# Side-chain swaps in a minibinder for a glutathione-dependent peroxiredoxin

The target is a glutathione-dependent peroxiredoxin from Rhodobacterales.

Target sequence: MSIKVGDKFPQGILAFYESKSLKTIQIDEILRNKRVIIFGLPGAFTPTCSQYHIPSIINQITNYKEKGIDDIFCLVVNDIYVTSIWAEQTGATQAGLTILSDPSGALVKKIGMSFNAPAIGFLDRSVRFCVLLNNGIVEQILKENSTGSCDITSGENILALLK

Starting binder: DEADDYEEEFDDEQAFPFIRSTAARFVRQQGPRIAIRYLQFQLRVARAEARIRPSPDYQRFIRQLQRLLRRVQRAAR

Backbone model:
């Protein structure tokens, strides 16, 4: 199924690393009674994700909070050993941007946001997307036209869409 | 049946100002050590990509990151 504005965001289990341990969470626990932005990205350590997209989001965290966003997340299809180091090295953790792992790609596929590039080992990876959720209901959803580009989902462009 | 493809569409002129601004935020909010580690990471990513896809643009980007890193390191003394 492909999510659209007005849908309830589907259930899924995500993983993250916090306080030196692996943790898992049902996504509804982070969405309930909150206004949330989730950025989907093709993968940890890739150039556009690491050098442009994440920095563009970090630069806007304070502004998102001022617009009434409670939490900001990035979601990648990588295991938690990859995401934990990437979150630290990008400075995402220090900036208040939580990197969530969908390690099997199950949630990303369920929302219609997966792609494959097998020649470089990308299987069931997330396209570059952004979703704004209010209490688990999709308010806005954007998807890049190309898997490797970052334009409409950049941190500043998403800020411009918040009211 | 159709496989997606993936090609990085990286633009160093667009990326460097965000990296500079992020590093500056870290210096202000958390201190220069976090900013130094962040810039060292960005250099590692840029150098790895330059080995895969060499270009004068990537070499310019690397030099920009090196200069910024050295400036932050000097200010931290």
């Amino acid at each position: 199924m492909s999510i659209k504005v007005g849908d309830k965001f589907p259930q899924g289990i995500l993983a993250f690393y916090e306080s030196k341990s692996l943790k898992t969470i049902q996504i509804d626990e982070i969405l309930r009674n909150k206004r949330v932005i989730i950025f989907g990205l093709p993968g940890a350590f890739t150039p556009t994700c690491s050098q442009y997209h994440i920095p563009s989001i970090i630069n806007q965290i304070t502004n998102y909070k001022e617009k009434g966003i409670d939490d900001i997340f990035c979601l990648v299809v990588n295991d938690i050993y990859v995401t934990s180091i990437w979150a630290e090295q990008t400075g995402a953790t220090q900036a208040g941007l939580t990197i969530l792992s969908d390690p099997s790609g199950a949630l990303v596929k369920k929302i219609g946001m997966s792609f494959n590039a097998p020649a470089i080992g990308f299987l069931d990876r997330s396209v570059r997307f952004c979703v704004l959720l209010n209490n688990g209901i999709v308010e806005q959803i954007l998807k890049e036209n190309s898997t490797g580009s970052c334009d409409i989902t950049s941190g500043e462009n998403i800020l411009a869409l918040l009211k | 049946d159709e496989a997606d493809d993936y090609e990085e569409e990286f633009d160093d002129e667009q990326a460097f100002p965000f990296i500079r601004s992020t590093a500056a935020r870290f210096v202000r909010q958390q201190g220069p050590r976090i900013a130094i580690r962040y810039l060292q990471f960005q250099l590692r990513v840029a150098r790895a990509e330059a080995r895969i896809r060499p270009s004068p643009d990537y070499q310019r980007f690397i030099r920009q990151l090196q200069r910024l890193l050295r400036r932050v390191q000097r200010a931290a003394r």

Every structure and binding outcome here comes from computation, not measurement.

## p.Glu7Leu

What happens if Glu7, in the binder's N-terminal loop, becomes hydrophobic leucine? The candidate ties with the starting design in silico. Both side chains only graze target Gly148, so there is little contact to gain or lose. The starting sequence remains the working design.

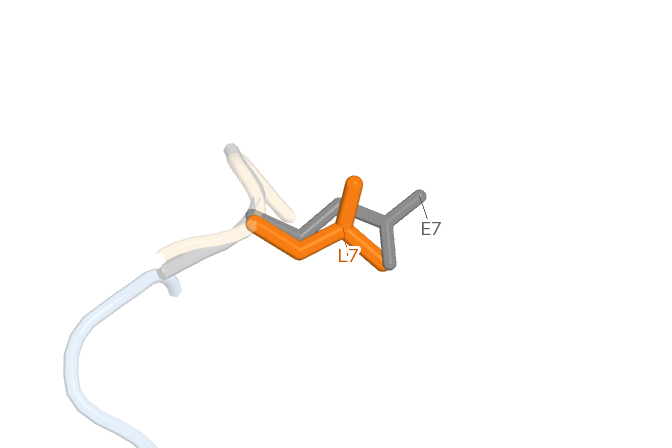
In p.Glu7Leu, no target residue is near enough to draw; close-ups show the old side chain in gray, the new in orange and target residues in blue. Throughout, dashed lines are the polar contacts of just the one model drawn; the text follows the consensus of the predictions, so the two can differ.

## p.Asp4Pro

How does proline fare at position 4 of the same loop? Predicted binding is about the same, and Asp4 stays. Aspartate lies against target Phe115 and Asn116, sharing a backbone hydrogen bond with the latter. Proline, which has no backbone NH, merely brushes target Asn116 and Ala117. The lost contacts therefore seem dispensable.

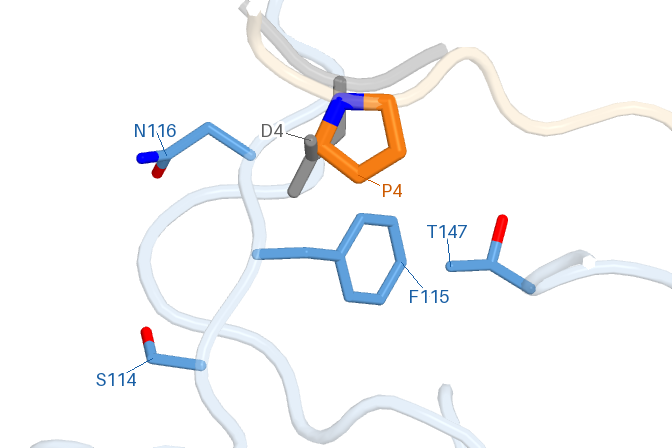
The p.Asp4Pro swap is shown with target Ser114, Phe115, Asn116 and Thr147.

## p.Gln14Arg and p.Phe41Ile

What comes of pairing arginine at position 14 in helix 1 with isoleucine at 41 in helix 2? The candidate comes out level in the prediction, and neither swap is kept. Arg14 retains glutamine's hydrogen bond and packing with target Tyr52 and adds a salt bridge to target Asp151. Phe41 fits against target Phe45, Ser50, Gln89 and Thr90, whereas the smaller isoleucine keeps only Gln89. Binder Glu9 also loses two hydrogen bonds. Gains may offset losses, but the two effects cannot be separated.

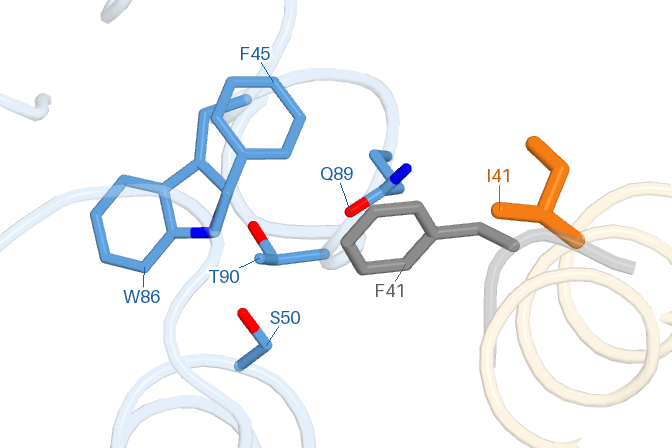
The p.Phe41Ile swap appears beside target Phe45, Ser50, Trp86, Gln89 and Thr90.

## p.Phe26Leu

What if Phe26 in helix 1 trades its ring for leucine? The swap is predicted to improve binding, and this candidate becomes the working design. Phenylalanine rests on target Gly91, while leucine meets target Gln94. Elsewhere, binder Ala3 gains contact with target Asn116, and binder Arg25 and Gln30 lose hydrogen bonds to the target backbone. A smaller, nonpolar side chain may simply fit this patch more comfortably.

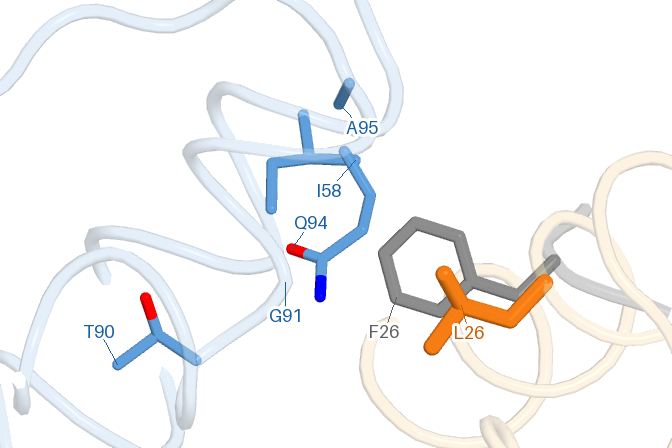
Target Ile58, Thr90, Gly91, Gln94 and Ala95 surround p.Phe26Leu.

## p.Val45Met and p.Ala46Thr

How do methionine and threonine fare as neighbors in helix 2? The pair outperforms the working design in silico, so both are carried forward. Met45 lies against target Gln51, as valine did, though binder Phe61 loses its contact there. Ala46 only skims that glutamine, but threonine's hydroxyl forms a hydrogen bond with it. That bond is a plausible contributor, although neither swap is tested alone.

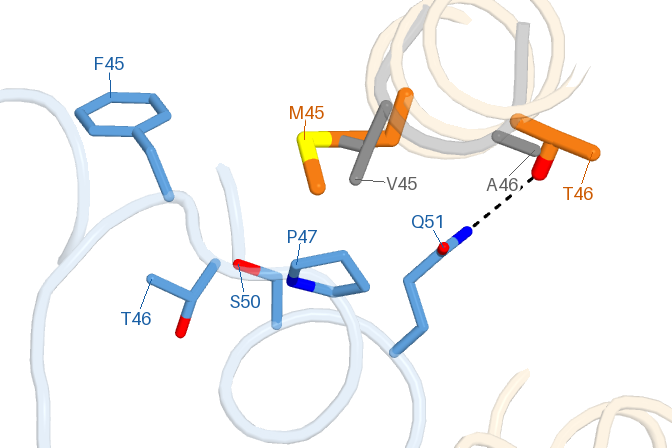
The p.Val45Met and p.Ala46Thr swaps are drawn with target Phe45, Thr46, Pro47, Ser50 and Gln51.

## p.Gln30Thr

Does it matter if Gln30 in helix 1 is shortened to threonine? The prediction hardly moves, and glutamine stays. Both side chains sit against target Gln94, which suggests that either polar residue can supply this contact.

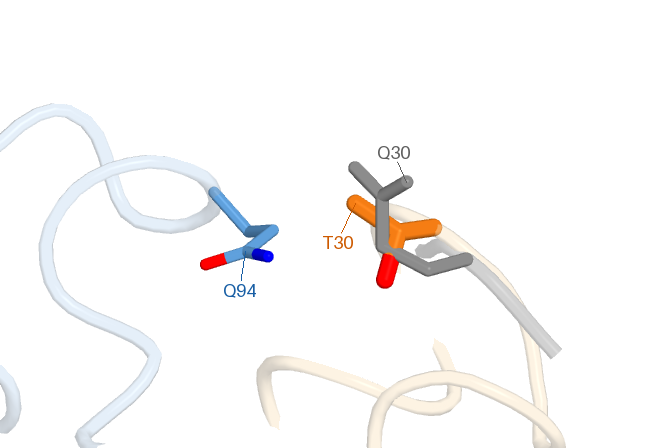
The p.Gln30Thr swap is shown next to target Gln94.

## p.Arg25Tyr

What does tyrosine do in place of Arg25 in helix 1? The candidate matches the working design in silico and is set aside. Arginine only lightly touches target Ile58, Thr62 and Ala95, while tyrosine settles against Ala95. One firmer contact with so small a residue apparently adds little.

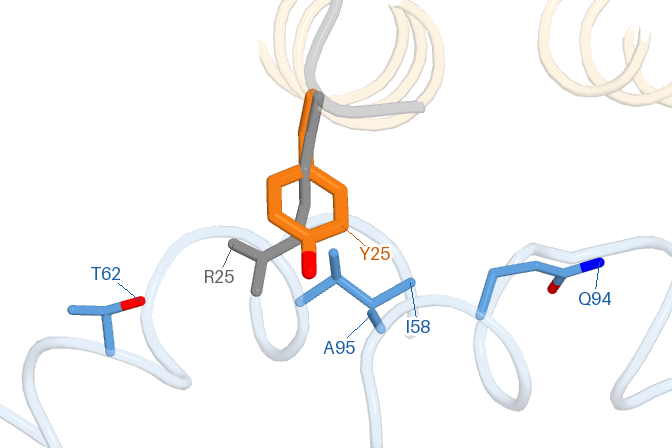
Target Ile58, Thr62, Gln94 and Ala95 frame p.Arg25Tyr.

## p.Glu49Phe

What follows when Glu49 in helix 2 becomes phenylalanine? The candidate falls far behind in the prediction, so glutamate stays. Glutamate lies against target Pro47, and the ring reaches both Pro47 and Gln51. Meanwhile, binder Gln42 loses a hydrogen bond with target Gln51, binder Phe41 loses target Ser50, and binder Ile34 loses target Gln94. The rigid ring may crowd the region and shift helix 2, so that its extra contact costs several others.

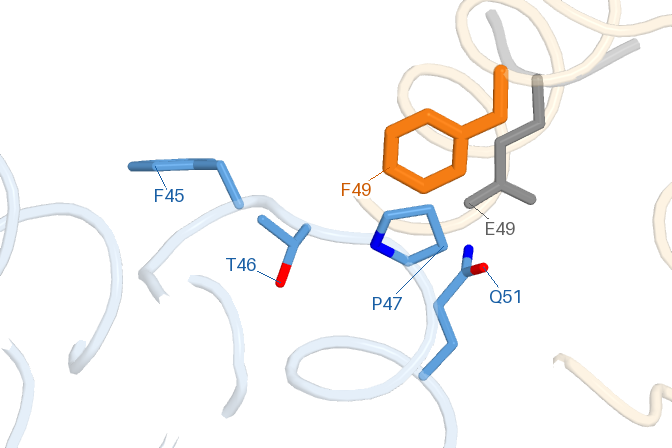
The p.Glu49Phe swap appears with target Phe45, Thr46, Pro47 and Gln51.

## p.Thr22Met

How does methionine compare with Thr22 in helix 1? It is predicted to impair binding severely and is not adopted. Threonine nestles against target Ile58, and methionine keeps that contact while extending to target Gly91. However, binder Ile34 loses contact with target Gln94, and binder Gln42 no longer packs against target Gln51. The longer side chain may wedge the surfaces apart. It also lacks the hydroxyl with which threonine bonds to target Asn59 in some models.

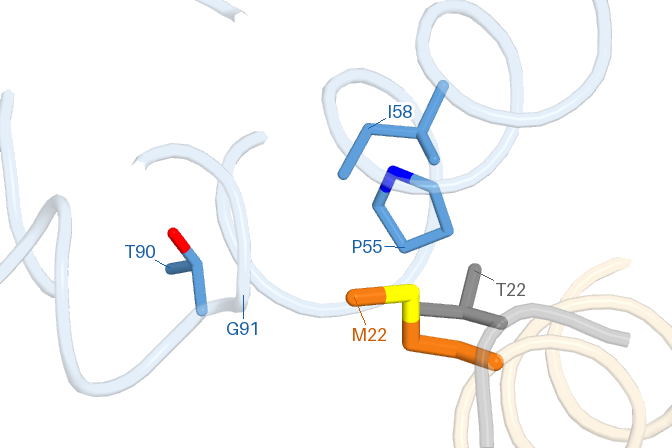
Target Pro55, Ile58, Thr90 and Gly91 are drawn around p.Thr22Met.

## p.Pro17Arg

What is the effect of replacing Pro17 in helix 1 with arginine? This candidate comes out ahead in the prediction and becomes the working design. Neither residue has a lasting contact with the target, so direct contacts do not explain the gain. Proline strains a helix, and removing it may help this one settle. Elsewhere, binder Phe10 gains packing with target Pro47 and Thr48, and binder Thr22 bonds to target Asn59, while binder Glu9 and Phe18 lose some packing.

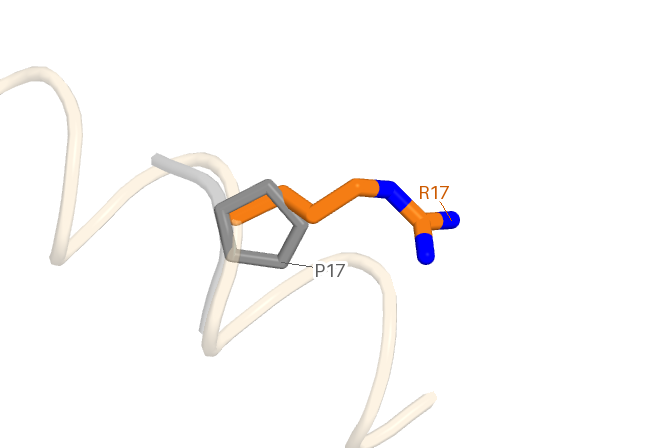
The p.Pro17Arg swap has no target residue close enough to show.

## p.Asp5Phe

What does an aromatic ring do in place of Asp5 in the binder's loop? Predicted binding is essentially unchanged, and aspartate stays. Neither residue holds a steady contact with the target, so the added hydrophobic surface seems to go unused.

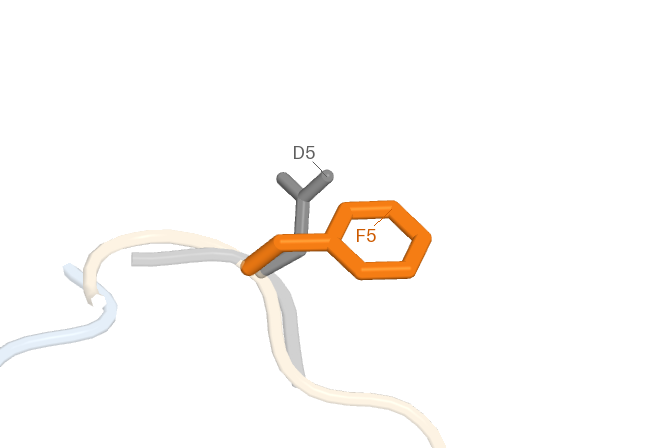
The p.Asp5Phe swap is shown without target residues, as none lies near enough.

## p.Phe18Gln

What if Phe18 in helix 1 turns into polar glutamine? The two versions are level in silico, so phenylalanine remains. Its ring covers target Tyr52, Pro55, Ser56 and Glu156. Glutamine still lies against the first three and forms hydrogen bonds with target Asn59 and Glu156. Binder Thr22 gains hydrogen bonds too, while binder Phe10, Arg25 and Leu26 lose contacts. This partly polar patch appears to accept either chemistry.

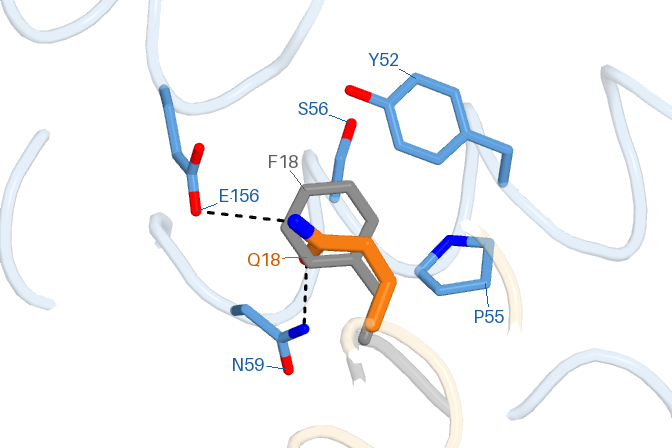
The p.Phe18Gln swap is drawn with target Tyr52, Pro55, Ser56, Asn59 and Glu156.

## p.Tyr38Phe

What happens when Tyr38 in helix 2 loses its hydroxyl? The candidate draws even in the prediction and is not carried forward. Both rings rest against target Thr90, while helix 1 trades some packing for hydrogen bonds. The ring alone seems sufficient for this contact.

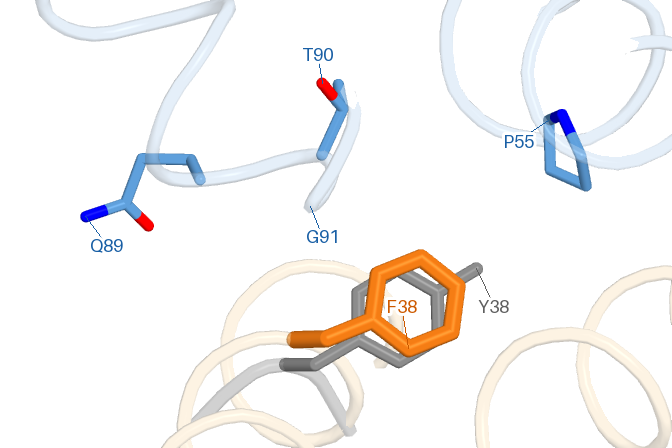
Target Pro55, Gln89, Thr90 and Gly91 accompany p.Tyr38Phe.

## p.Pro32Tyr

How does tyrosine fare in place of Pro32 in helix 2? There is no clear predicted change, and proline stays. Neither residue steadily engages the target, and binder Thr22 loses its hydrogen bond to target Asn59. Replacing a proline evidently does not help everywhere, perhaps because helices tolerate it near their start, where this one sits.

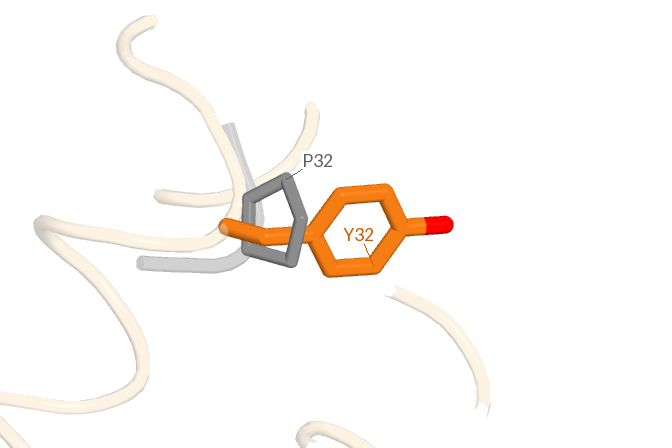
The p.Pro32Tyr swap lies too far from the target for any of its residues to be drawn.

## p.Phe41His

What does histidine do in place of Phe41 in helix 2? It underperforms in silico, so phenylalanine is retained. Of phenylalanine's contacts with target Phe45, Ser50, Gln89 and Thr90, histidine keeps only Gln89, although binder Met45 now reaches target Phe45. Isoleucine lost the same contacts without a predicted penalty, but it was paired with Arg14. Either that partner compensated, or this site tolerates a smaller hydrophobic residue better than a polar ring.

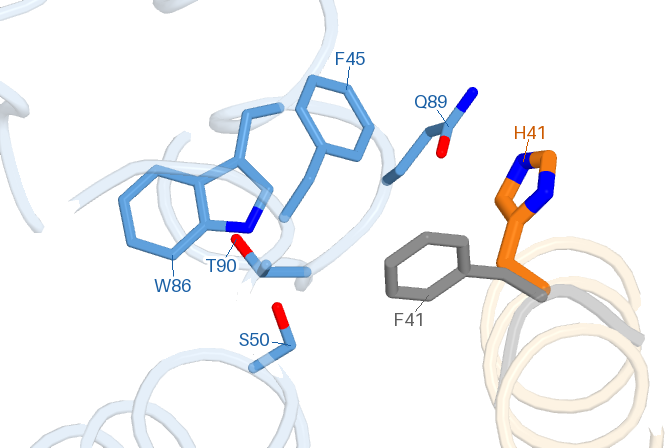
The p.Phe41His swap is shown among target Phe45, Ser50, Trp86, Gln89 and Thr90.

## p.Glu7Leu in the updated design

How does leucine at loop position 7 behave in the current working design? It again makes no real difference in silico, and Glu7 stays. Both residues just brush target Gly148 and Ser149, which suggests that this position is peripheral.

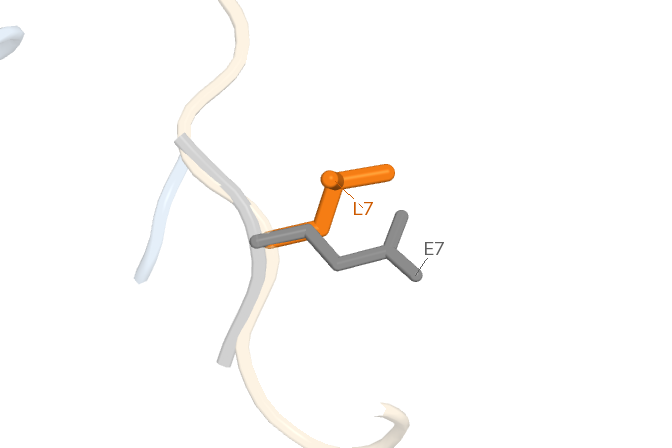
The p.Glu7Leu swap is shown with no target residue in drawing range.

## The resulting design

The best design carries p.Pro17Arg, p.Phe26Leu, p.Val45Met and p.Ala46Thr. It far outperforms the start in silico, and its interface is predicted with confidence.

Final binder: DEADDYEEEFDDEQAFRFIRSTAARLVRQQGPRIAIRYLQFQLRMTRAEARIRPSPDYQRFIRQLQRLLRRVQRAAR

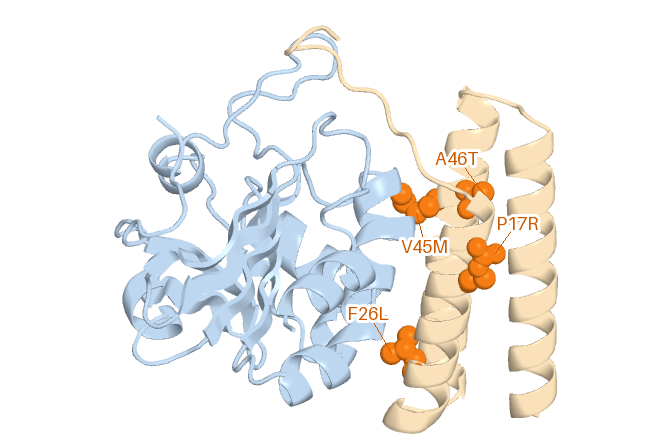
The final complex shows the target in pale blue, the binder in pale orange and the changed side chains as orange spheres.

## What this target wants from a binder

In the binder's loop, the modelled interface relies on aromatic and hydrogen-bonding residues. Tyr6 lies among target Pro42, Phe115, Ile120, Phe122, Thr147 and Gly148, and Phe10 covers target Pro47, Thr48, Gln51 and Tyr52. Binder Glu8 bonds to target Thr48, and binder Glu9 to target Gly148 and Ser149. These four positions are never swapped, so their importance is inferred from contacts alone.

Along helix 1, the predictions favor compact threonine at 22 beside target Ile58 and Asn59, leucine over phenylalanine at 26, and arginine over proline at 17. Position 18 accepts phenylalanine or glutamine.

Along helix 2, they favor phenylalanine over histidine at 41, near target Phe45, and accept either tyrosine or phenylalanine at 38. Target Gln51 is a hub, met by hydrogen bonds from binder Gln42 and Thr46 and by packing from binder Ile19 and Met45. Met45 and Thr46 are supported only as a pair.

Above all, the predictions argue against methionine at 22 and phenylalanine at 49, where added bulk gains a local contact while others are lost. Hydrophobic swaps at the peripheral positions 5, 7 and 32 bring no predicted benefit.